User: The target is a DUF2188 domain-containing protein from Streptomycetaceae, possibly a single domain of it.

Target sequence: MTQFETVAPTEAHPTRDEYVVERDLGDGRWVVDSISPAPIPEQAATDAASFIGAWPDHDAAYRIVRRTITSTVIAVHPNPKENQA

Starting nanobody, numbered sequentially: QVQLVESGGGLVQAGGSLRLSCAVSGRLPSNRLIGWFRQAPGKEREFVAGIIVKTGKTYVADSAKGRFTISRDNAKNSVYLQMDSLKPEDTALYYCAAQELPDGSERPFLFLFQYWGQGTQVTVSS

The two are predicted to dock like this:
């Protein structure tokens, strides 16, 4: 048994949102778009939504997905050298 | 460094016309989309029109079709938005924006406008 206590869940990092562009494969499965694979800021997502309406010859269905990321500490394992007396 | 500088905004009566200019200073564009967004107070920023500098292909929002024309002058490294039949709802701060496209790409990045101007005000009175 370890000497360390399980801690109450706490937020490890602030909750954050990120946005990705997804493309429909044509069969209803959505994947991250290969040309725009990285997450984008919220303002860029808003700009993209506005731009899609002006792009009448796009070759696929697109959507913008918001991902909410939470981070929780569920255990702590302190440096044993700091605890030695 | 790259800068986008808008000009040509102003006050105009409904039914009138304005021509906005976007001059690029710094490195020359290669395969780029240059376009216009606008933002009215209390509203989300919205795309108006854009042009792929290399090919001349244009994109125009439904709210602007038939009234606004986008064009380019590659010798002057500039893009123009001719706005005709202006309406009070066209009142907004108009931004020039640019995105670089990958070589060989026929598809713009839907969201990654890398460079933005500071905007030029267009006010349409009734």
């Amino acid at each position: 048994m370890t000497q360390f206590e399980t801690v109450a869940p706490t937020e490890a990092h602030p909750t954050r949102d990120e946005y990705v562009v997804e493309r429909d494969l044509g069969d209803g499965r959505w994947v991250v778009d290969s040309i725009s694979p990285a997450p984008i800021p919220e303002q860029a997502a808003t700009d993209a939504a506005s731009f899609i309406g002006a792009w009448p010859d796009h070759d696929a269905a697109y959507r913008i997905v918001r991902r909410t990321i939470t981070s929780t500490v569920i255990a702590v394992h302190p440096n044993p050298k700091e605890n030695q007396a | 460094q790259v800068q986008l500088v808008e000009s040509g905004g102003g006050l105009v009566q409904a039914g009138g016309s304005l021509r906005l200019s976007c001059a690029v200073s710094g490195r020359l564009p290669s395969n780029r989309l240059i376009g216009w967004f606008r933002q009215a107070p209390g509203k989300e920023r919205e795309f108006v029109a854009g042009i792929i500098v290399k090919t001349g292909k244009t994109y125009v929002a439904d709210s602007a079709k038939g009234r606004f024309t986008i064009s380019r002058d590659n010798a002057k490294n500039s893009v123009y938005l001719q706005m005709d039949s202006l309406k009070p709802e066209d009142t907004a701060l108009y931004y020039c924006a640019a995105q670089e496209l990958p070589d060989g790409s026929e598809r713009p990045f839907l969201f990654l406008f890398q460079y933005w101007g500071q905007g030029t005000q267009v006010t349409v009175s009734s």

All structures and binding effects here are computed, and none has been measured.

How do L33Y and L110R together affect affinity?

Advisor: Predicted affinity falls sharply. The binder's Leu33, in CDR1, lies against target Phe51, while its Leu110, in CDR3, touches target Phe51, Ile52, Trp55 and Tyr62. The variant has no reliable pose. Extra bulk or charge may disturb this hydrophobic patch, but the two effects can't be separated.

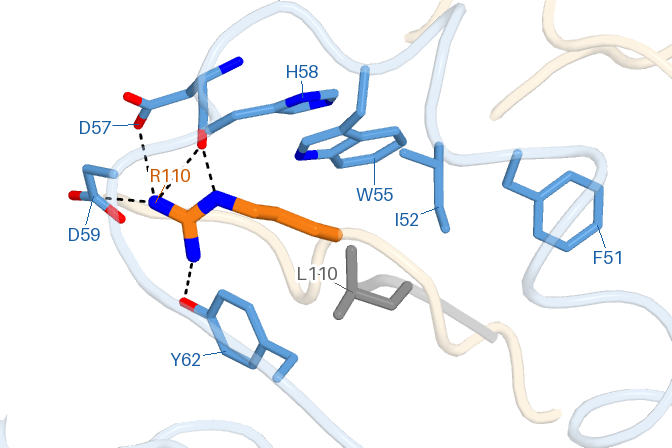
L110R near target Phe51, Ile52, Trp55 and Tyr62, with the old side chain gray, the new one orange and target residues blue. Here and below, any dashes link polar atoms that lie close in one sampled model; the text follows the consensus of the predictions, so the two can differ.

User: Does L110A improve on the starting design?

Advisor: Yes, predicted binding improves, and this design becomes the template. Alanine keeps target Ile52 and Tyr62 but gives up Phe51 and Trp55. The binder's Tyr59 gains target Pro56 and its Arg107 gains Arg23, while its Phe109 loses Ile35. A smaller side chain may let the loop settle more comfortably.

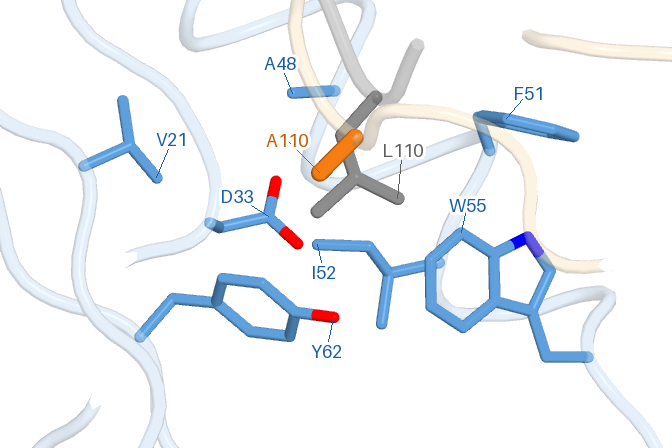
L110A with target Phe51, Ile52, Trp55 and Tyr62.

User: Which binds more strongly, the template or L33Y with F113N?

Advisor: The template, by a wide predicted margin. The binder's Leu33 and CDR3 Phe113 both rest on target Phe51, and the variant has no dependable placement. More polar side chains probably cover that ring poorly.

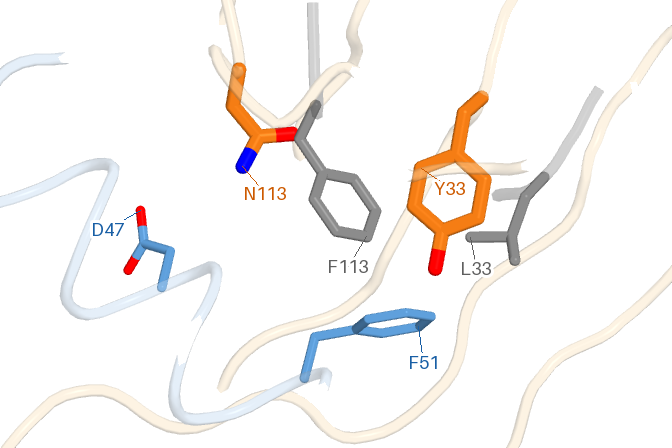
L33Y and F113N beside target Asp47 and Phe51.

User: What is the effect of F109H, A110I and F111E in CDR3?

Advisor: Computed affinity drops steeply, and the pose becomes uncertain. The binder's Phe109 only grazes the target and its Ala110 meets Ile52 and Tyr62, but its Phe111 nestles among target Val21, Ile40, Ala45, Ala48 and Ile64. Burying glutamate there is a likely cost, though the other mutations may contribute.

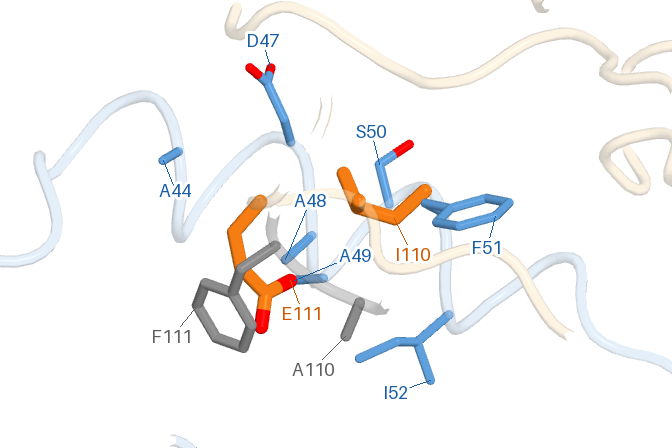
F111E and A110I laid onto the template's pose, near target Ala48, Phe51 and Ile52.

User: Is binding better with L33I and F111L?

Advisor: No, predicted binding declines. The binder's Ile33 still touches target Phe51. Its Leu111 keeps target Val21 but trades Ile40, Ala45, Ala48 and Ile64 for Phe51 and Ile52. Both mutations preserve hydrophobicity, so shape may be the issue at either site.

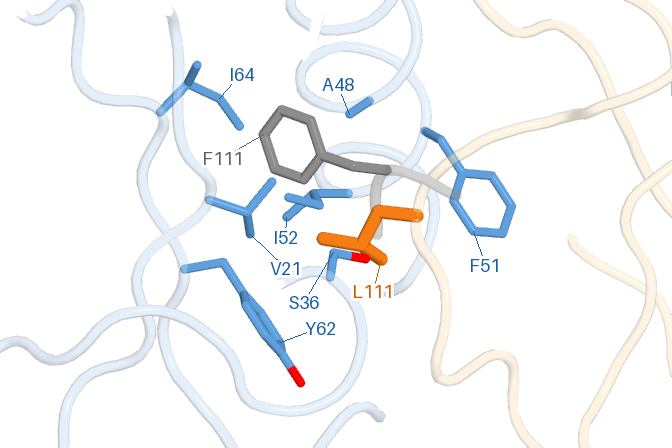
F111L among target Val21, Ala48, Phe51, Ile52 and Ile64.

User: How does a design with P29S, K54R and A110L rank against the template?

Advisor: The template is predicted to be stronger. Binder positions 29 in CDR1 and 54 in CDR2 make no lasting target contact before or after. Leu110 regains target Phe51 and Trp55, yet those contacts bring no net benefit. This fits the earlier preference for alanine over leucine, although the other mutations could matter.

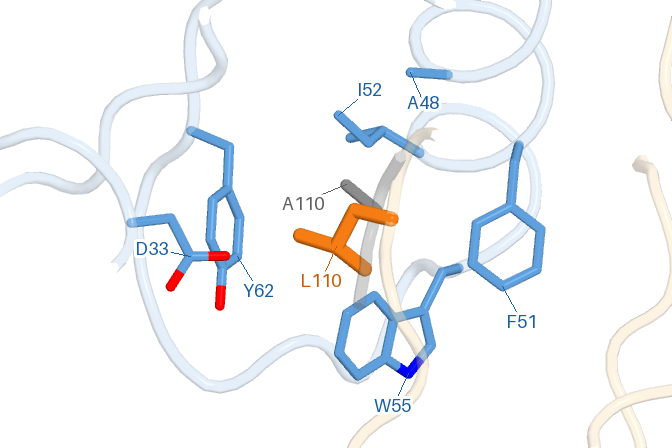
A110L facing target Phe51, Ile52, Trp55 and Tyr62.

User: What does F113L do to affinity?

Advisor: Predicted affinity decreases greatly. The binder's Phe113 sits against target Phe51, and with leucine no convincing pose emerges. This lone mutation suggests that hydrophobicity is not enough: the aromatic ring probably supports the contact or the shape of CDR3.

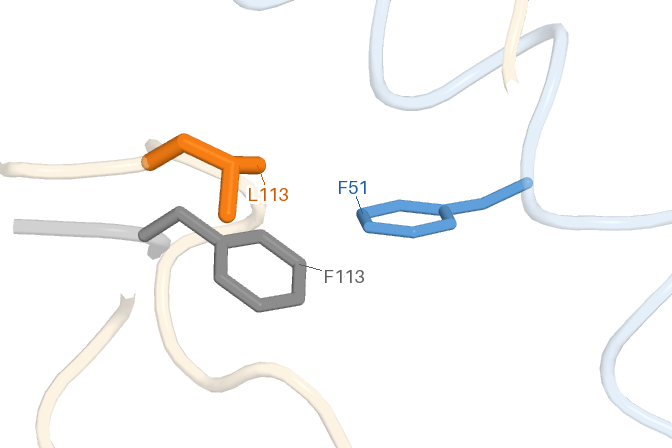
F113L next to target Phe51.

User: Do F109K and F111I improve binding?

Advisor: Yes, modelled binding improves, making this the new template. The binder's Lys109 rests on target Ile35, where phenylalanine only brushed the surface. Its Ile111 keeps target Val21, Ala48 and Ile64, exchanging Ile40 and Ala45 for Ile52 and Tyr62.

The pose shifts too. The binder's Leu112 picks up target Ser36 and Ile40, its Tyr59 leaves Phe51, and its Arg107 moves away from the like-charged Arg23. Better packing and less repulsion could both help, and neither mutation can be credited alone.

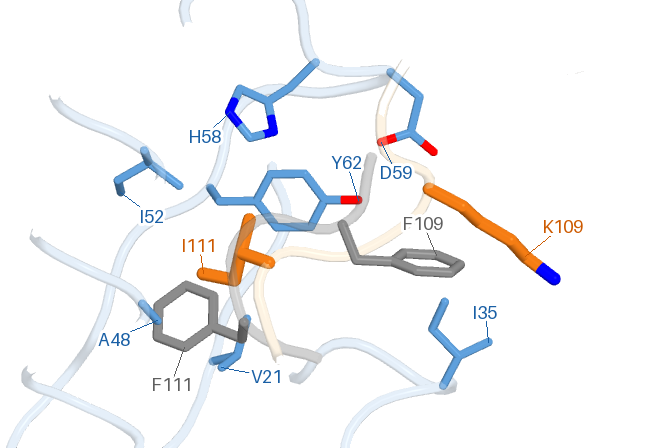
F111I and F109K with target Val21, Ile35, Ile52 and Tyr62, the old binder laid onto the new pose.

User: Which is stronger, P102D or the template?

Advisor: The template, according to the prediction. Neither proline nor aspartate at this CDR3 position makes steady contact with the target, so contacts don't explain the loss. Proline may help hold the loop's shape.

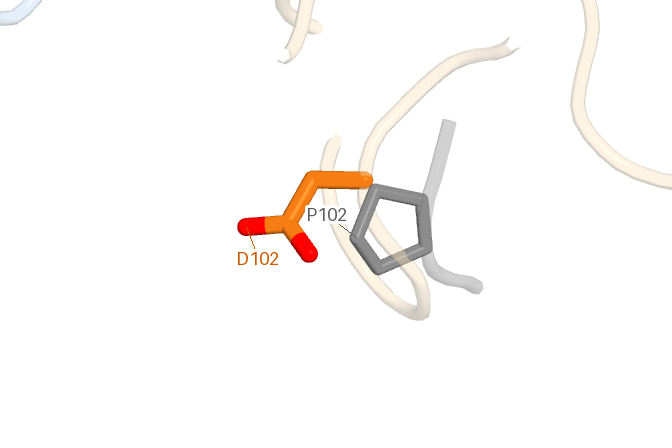
P102D, with no target residue close enough to draw.

User: How do G50L, I52K and I111Y affect affinity?

Advisor: Expected affinity is far lower, with no trustworthy pose. The binder's Gly50 and Ile52, in CDR2, have no stable target contact in the template, whereas its Ile111 fills the pocket around target Val21, Ala48 and Ile64. Tyrosine may fit badly there, or the CDR2 mutations may disturb the nanobody itself.

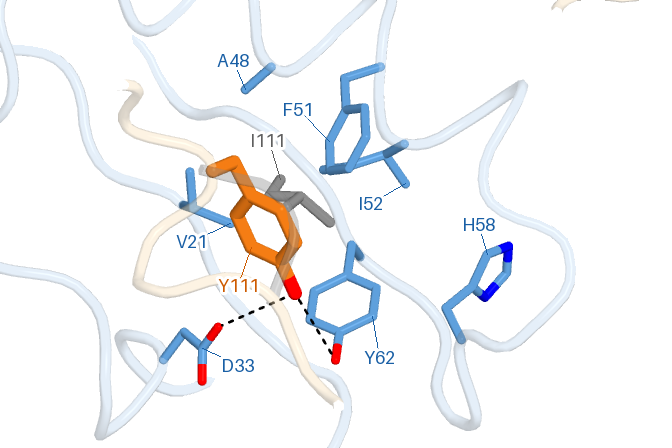
I111Y among target Val21, Ala48, Ile52 and Tyr62.

User: Does A110R bind better than the template?

Advisor: No, predicted binding is weaker. In the current pose, the binder's Ala110 merely skims target Ile35, Phe51 and Tyr62. Arginine packs against Ile35, but that contact may not repay the cost of placing a long, charged side chain in this setting.

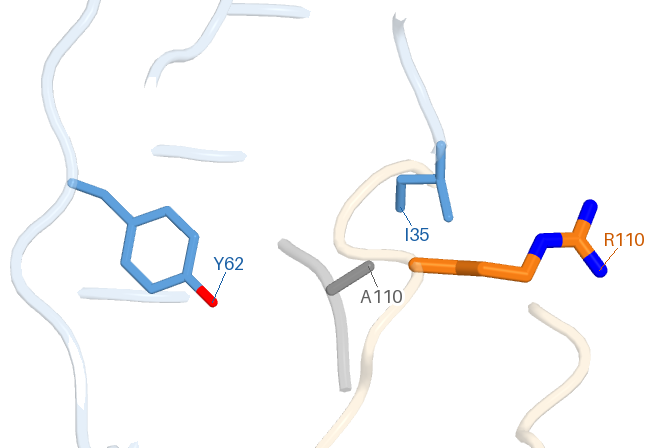
A110R beside target Ile35 and Tyr62.

User: Where does R107E with F113K rank against the template?

Advisor: The template is predicted to be much stronger, and the variant lacks a reliable pose. The binder's CDR3 Arg107 lies against target Asp59, which could repel glutamate. Lysine also removes the ring facing target Phe51, a loss already costly in F113L.

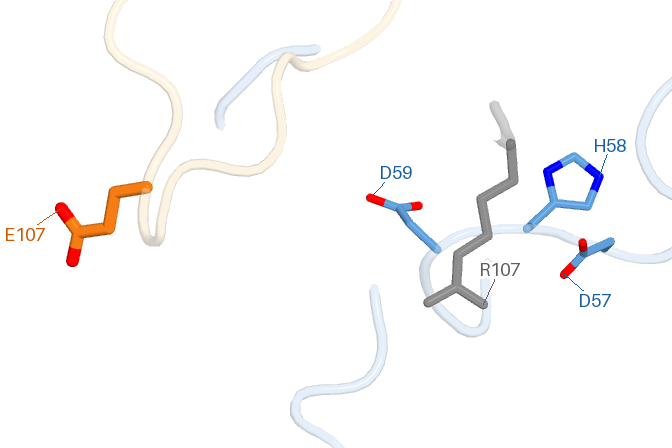
R107E laid onto the template's pose, near target Asp57, His58 and Asp59.

User: What effect do K57R and Y59F in CDR2 have?

Advisor: There is no discernible effect on predicted affinity, so the template stays. The binder's Arg57 preserves lysine's salt bridge to target Asp57. Its Phe59 keeps target Trp55 but loses tyrosine's contacts with Pro56 and Asp57, suggesting that the hydroxyl is dispensable.

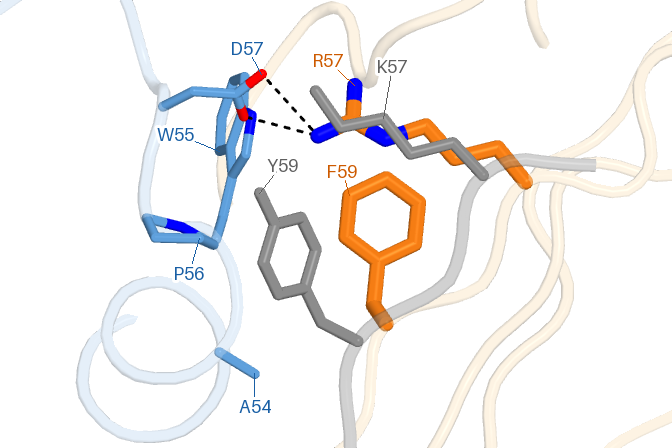
Y59F and K57R by target Trp55, Pro56 and Asp57.

User: Is binding improved by L33Y with R107N?

Advisor: No, computed binding declines sharply. The binder's Tyr33 still touches target Phe51, while its Asn107 loses arginine's contact with target Asp59. Every design containing L33Y has fared badly, which makes it suspect, but it has always come with another mutation.

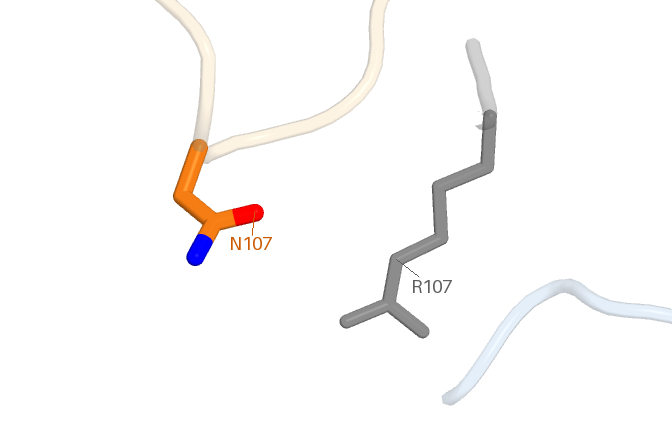
R107N, the old binder laid onto the new pose, with no target residue close enough to draw.

User: Which binds more strongly, the template or K57R with R107L and P108T?

Advisor: The template is far ahead in the prediction, and the variant's placement is uncertain. K57R was tolerated earlier, so suspicion falls on CDR3. There the binder loses Arg107, which meets target Asp59, and Pro108, which lies against target Phe51 and Trp55 and may stiffen the loop.

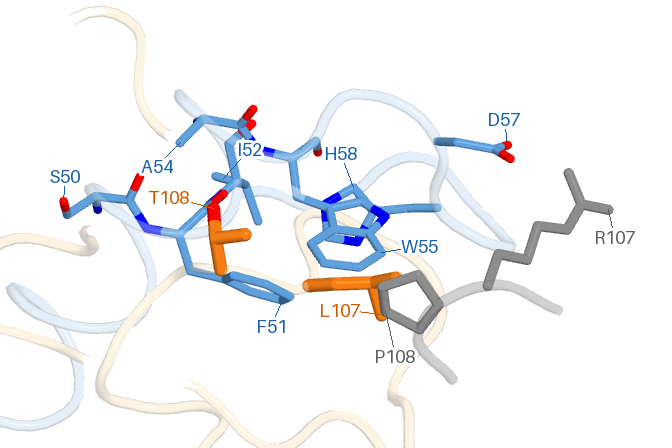
R107L and P108T laid onto the template's pose, near target Phe51, Trp55 and Asp57.

User: How do I34V, Y59H and A110R change affinity?

Advisor: Predicted affinity increases, and this design becomes the template. Binder position 34, in CDR1, makes no steady target contact either way. The binder's His59 keeps target Trp55 and Pro56 but loses Asp57, its Arg110 packs against Ile35, and its Lys109 gains Asp59. Since A110R alone was unfavorable, the gain presumably depends on I34V, Y59H or the combination. The contacts don't settle which.

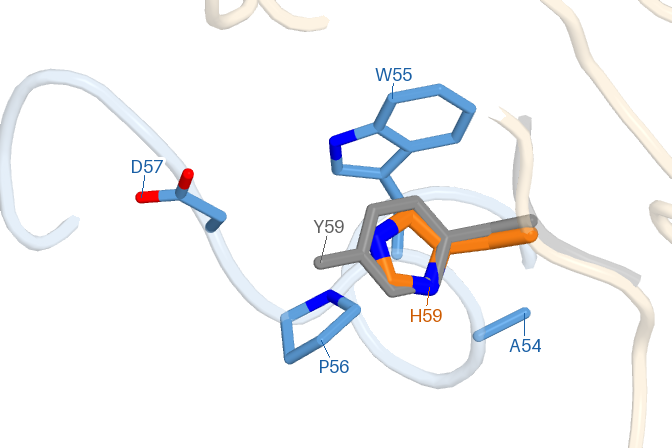
Y59H beside target Trp55, Pro56 and Asp57.

User: Does R107Y improve on that template?

Advisor: No, predicted binding is on a par, so arginine stays. The binder's Arg107 now lies along target Asp57, His58 and Asp59, with a salt bridge to Asp57 and a hydrogen bond to the His58 backbone. Tyrosine keeps only the packing on Asp57 and His58, while the binder's framework Phe47 gains target Trp55. Packing may compensate for the lost polar bonds.

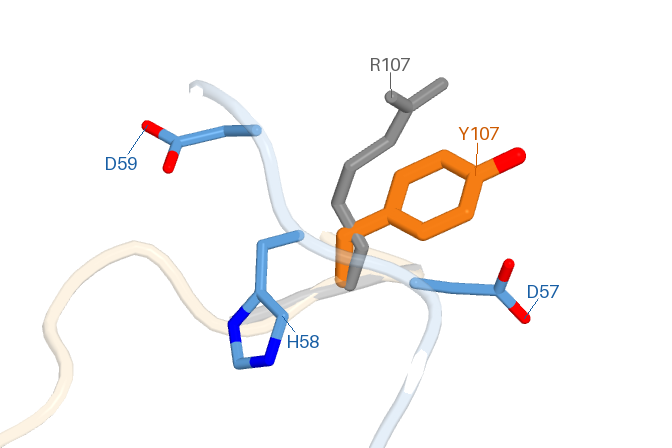
R107Y with target Asp57, His58 and Asp59.

User: How does G50W with L112P and F113V rank?

Advisor: The template is predicted to bind far more strongly, and the variant has no credible pose. The binder's Gly50 only grazes target Trp55 and may leave little room for tryptophan. Its Leu112 covers target Val21 and Ile40, and its Phe113 meets Phe51. Proline could distort CDR3, while valine again removes the aromatic ring.

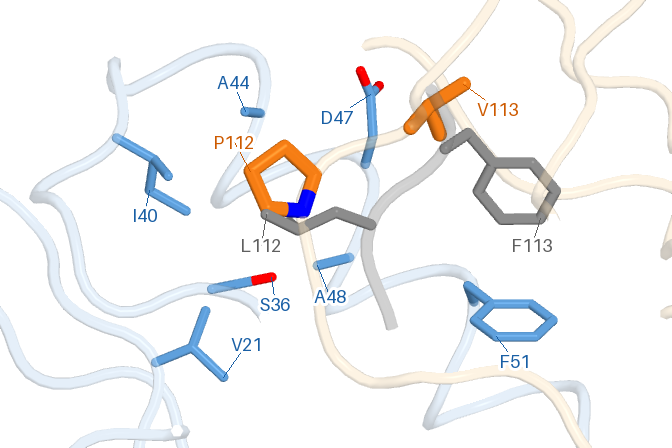
L112P and F113V laid onto the template's pose, near target Val21, Ile40 and Phe51.

User: What do T58I and I111L do to affinity?

Advisor: Modelled affinity is essentially unchanged, and the template stays. Binder position 58, in CDR2, only brushes target Trp55 with either residue. The binder's Leu111 keeps target Val21, Ala48, Ile52 and Tyr62 but loses Ile64, and its Leu112 loses Val21. The pocket seems to accept either aliphatic side chain in this setting.

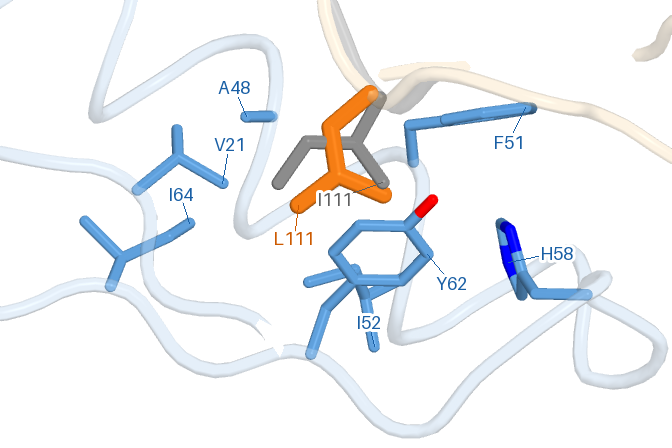
I111L among target Val21, Ala48, Ile52, Tyr62 and Ile64.

User: Which design is best overall, and what does this target want from a binder?

Advisor: The best carries I34V, Y59H, F109K, L110R and F111I relative to the start. It is predicted to bind far better than the starting nanobody, with a confidently modelled interface.

Final sequence: QVQLVESGGGLVQAGGSLRLSCAVSGRLPSNRLVGWFRQAPGKEREFVAGIIVKTGKTHVADSAKGRFTISRDNAKNSVYLQMDSLKPEDTALYYCAAQELPDGSERPKRILFQYWGQGTQVTVSS

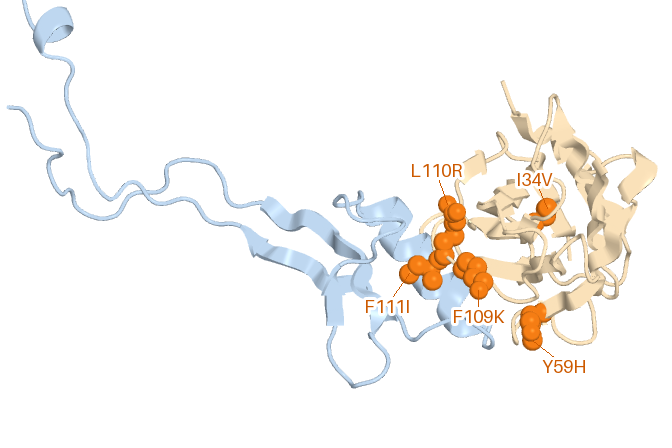
The final complex, with the target pale blue, the binder pale orange and side chains that differ from the start as orange spheres.

The predictions favor hydrophobic cover for target Phe51 and Trp55, supplied by the binder's Leu33, Pro108 and Phe113. The evidence is clearest for keeping the aromatic ring at 113. They also favor a medium aliphatic residue at binder position 111, in the pocket of target Val21, Ala48, Ile52, Tyr62 and Ile64, with Leu112 alongside.

At the target's acidic loop, the favored design bridges Asp57 with its Lys57 and Arg107 and touches Asp59 with its Lys109. Tyrosine serves about as well at 107, and binder position 59 accepts several rings against target Trp55. Position 110 depends on context: alanine beats leucine, and arginine comes out ahead only alongside Val34 and His59.

The framework contacts are never varied, so their importance is untested. They include the binder's Arg45 salt bridge to target Asp47 and its Phe47 against target Ser50, Phe51 and Ala54.

The predictions argue against replacing the binder's Phe113 or Pro102. With less certainty, because these mutations come in combinations, they also disfavor tyrosine at 33, bulk at 50, glutamate at 107, and glutamate or tyrosine at 111.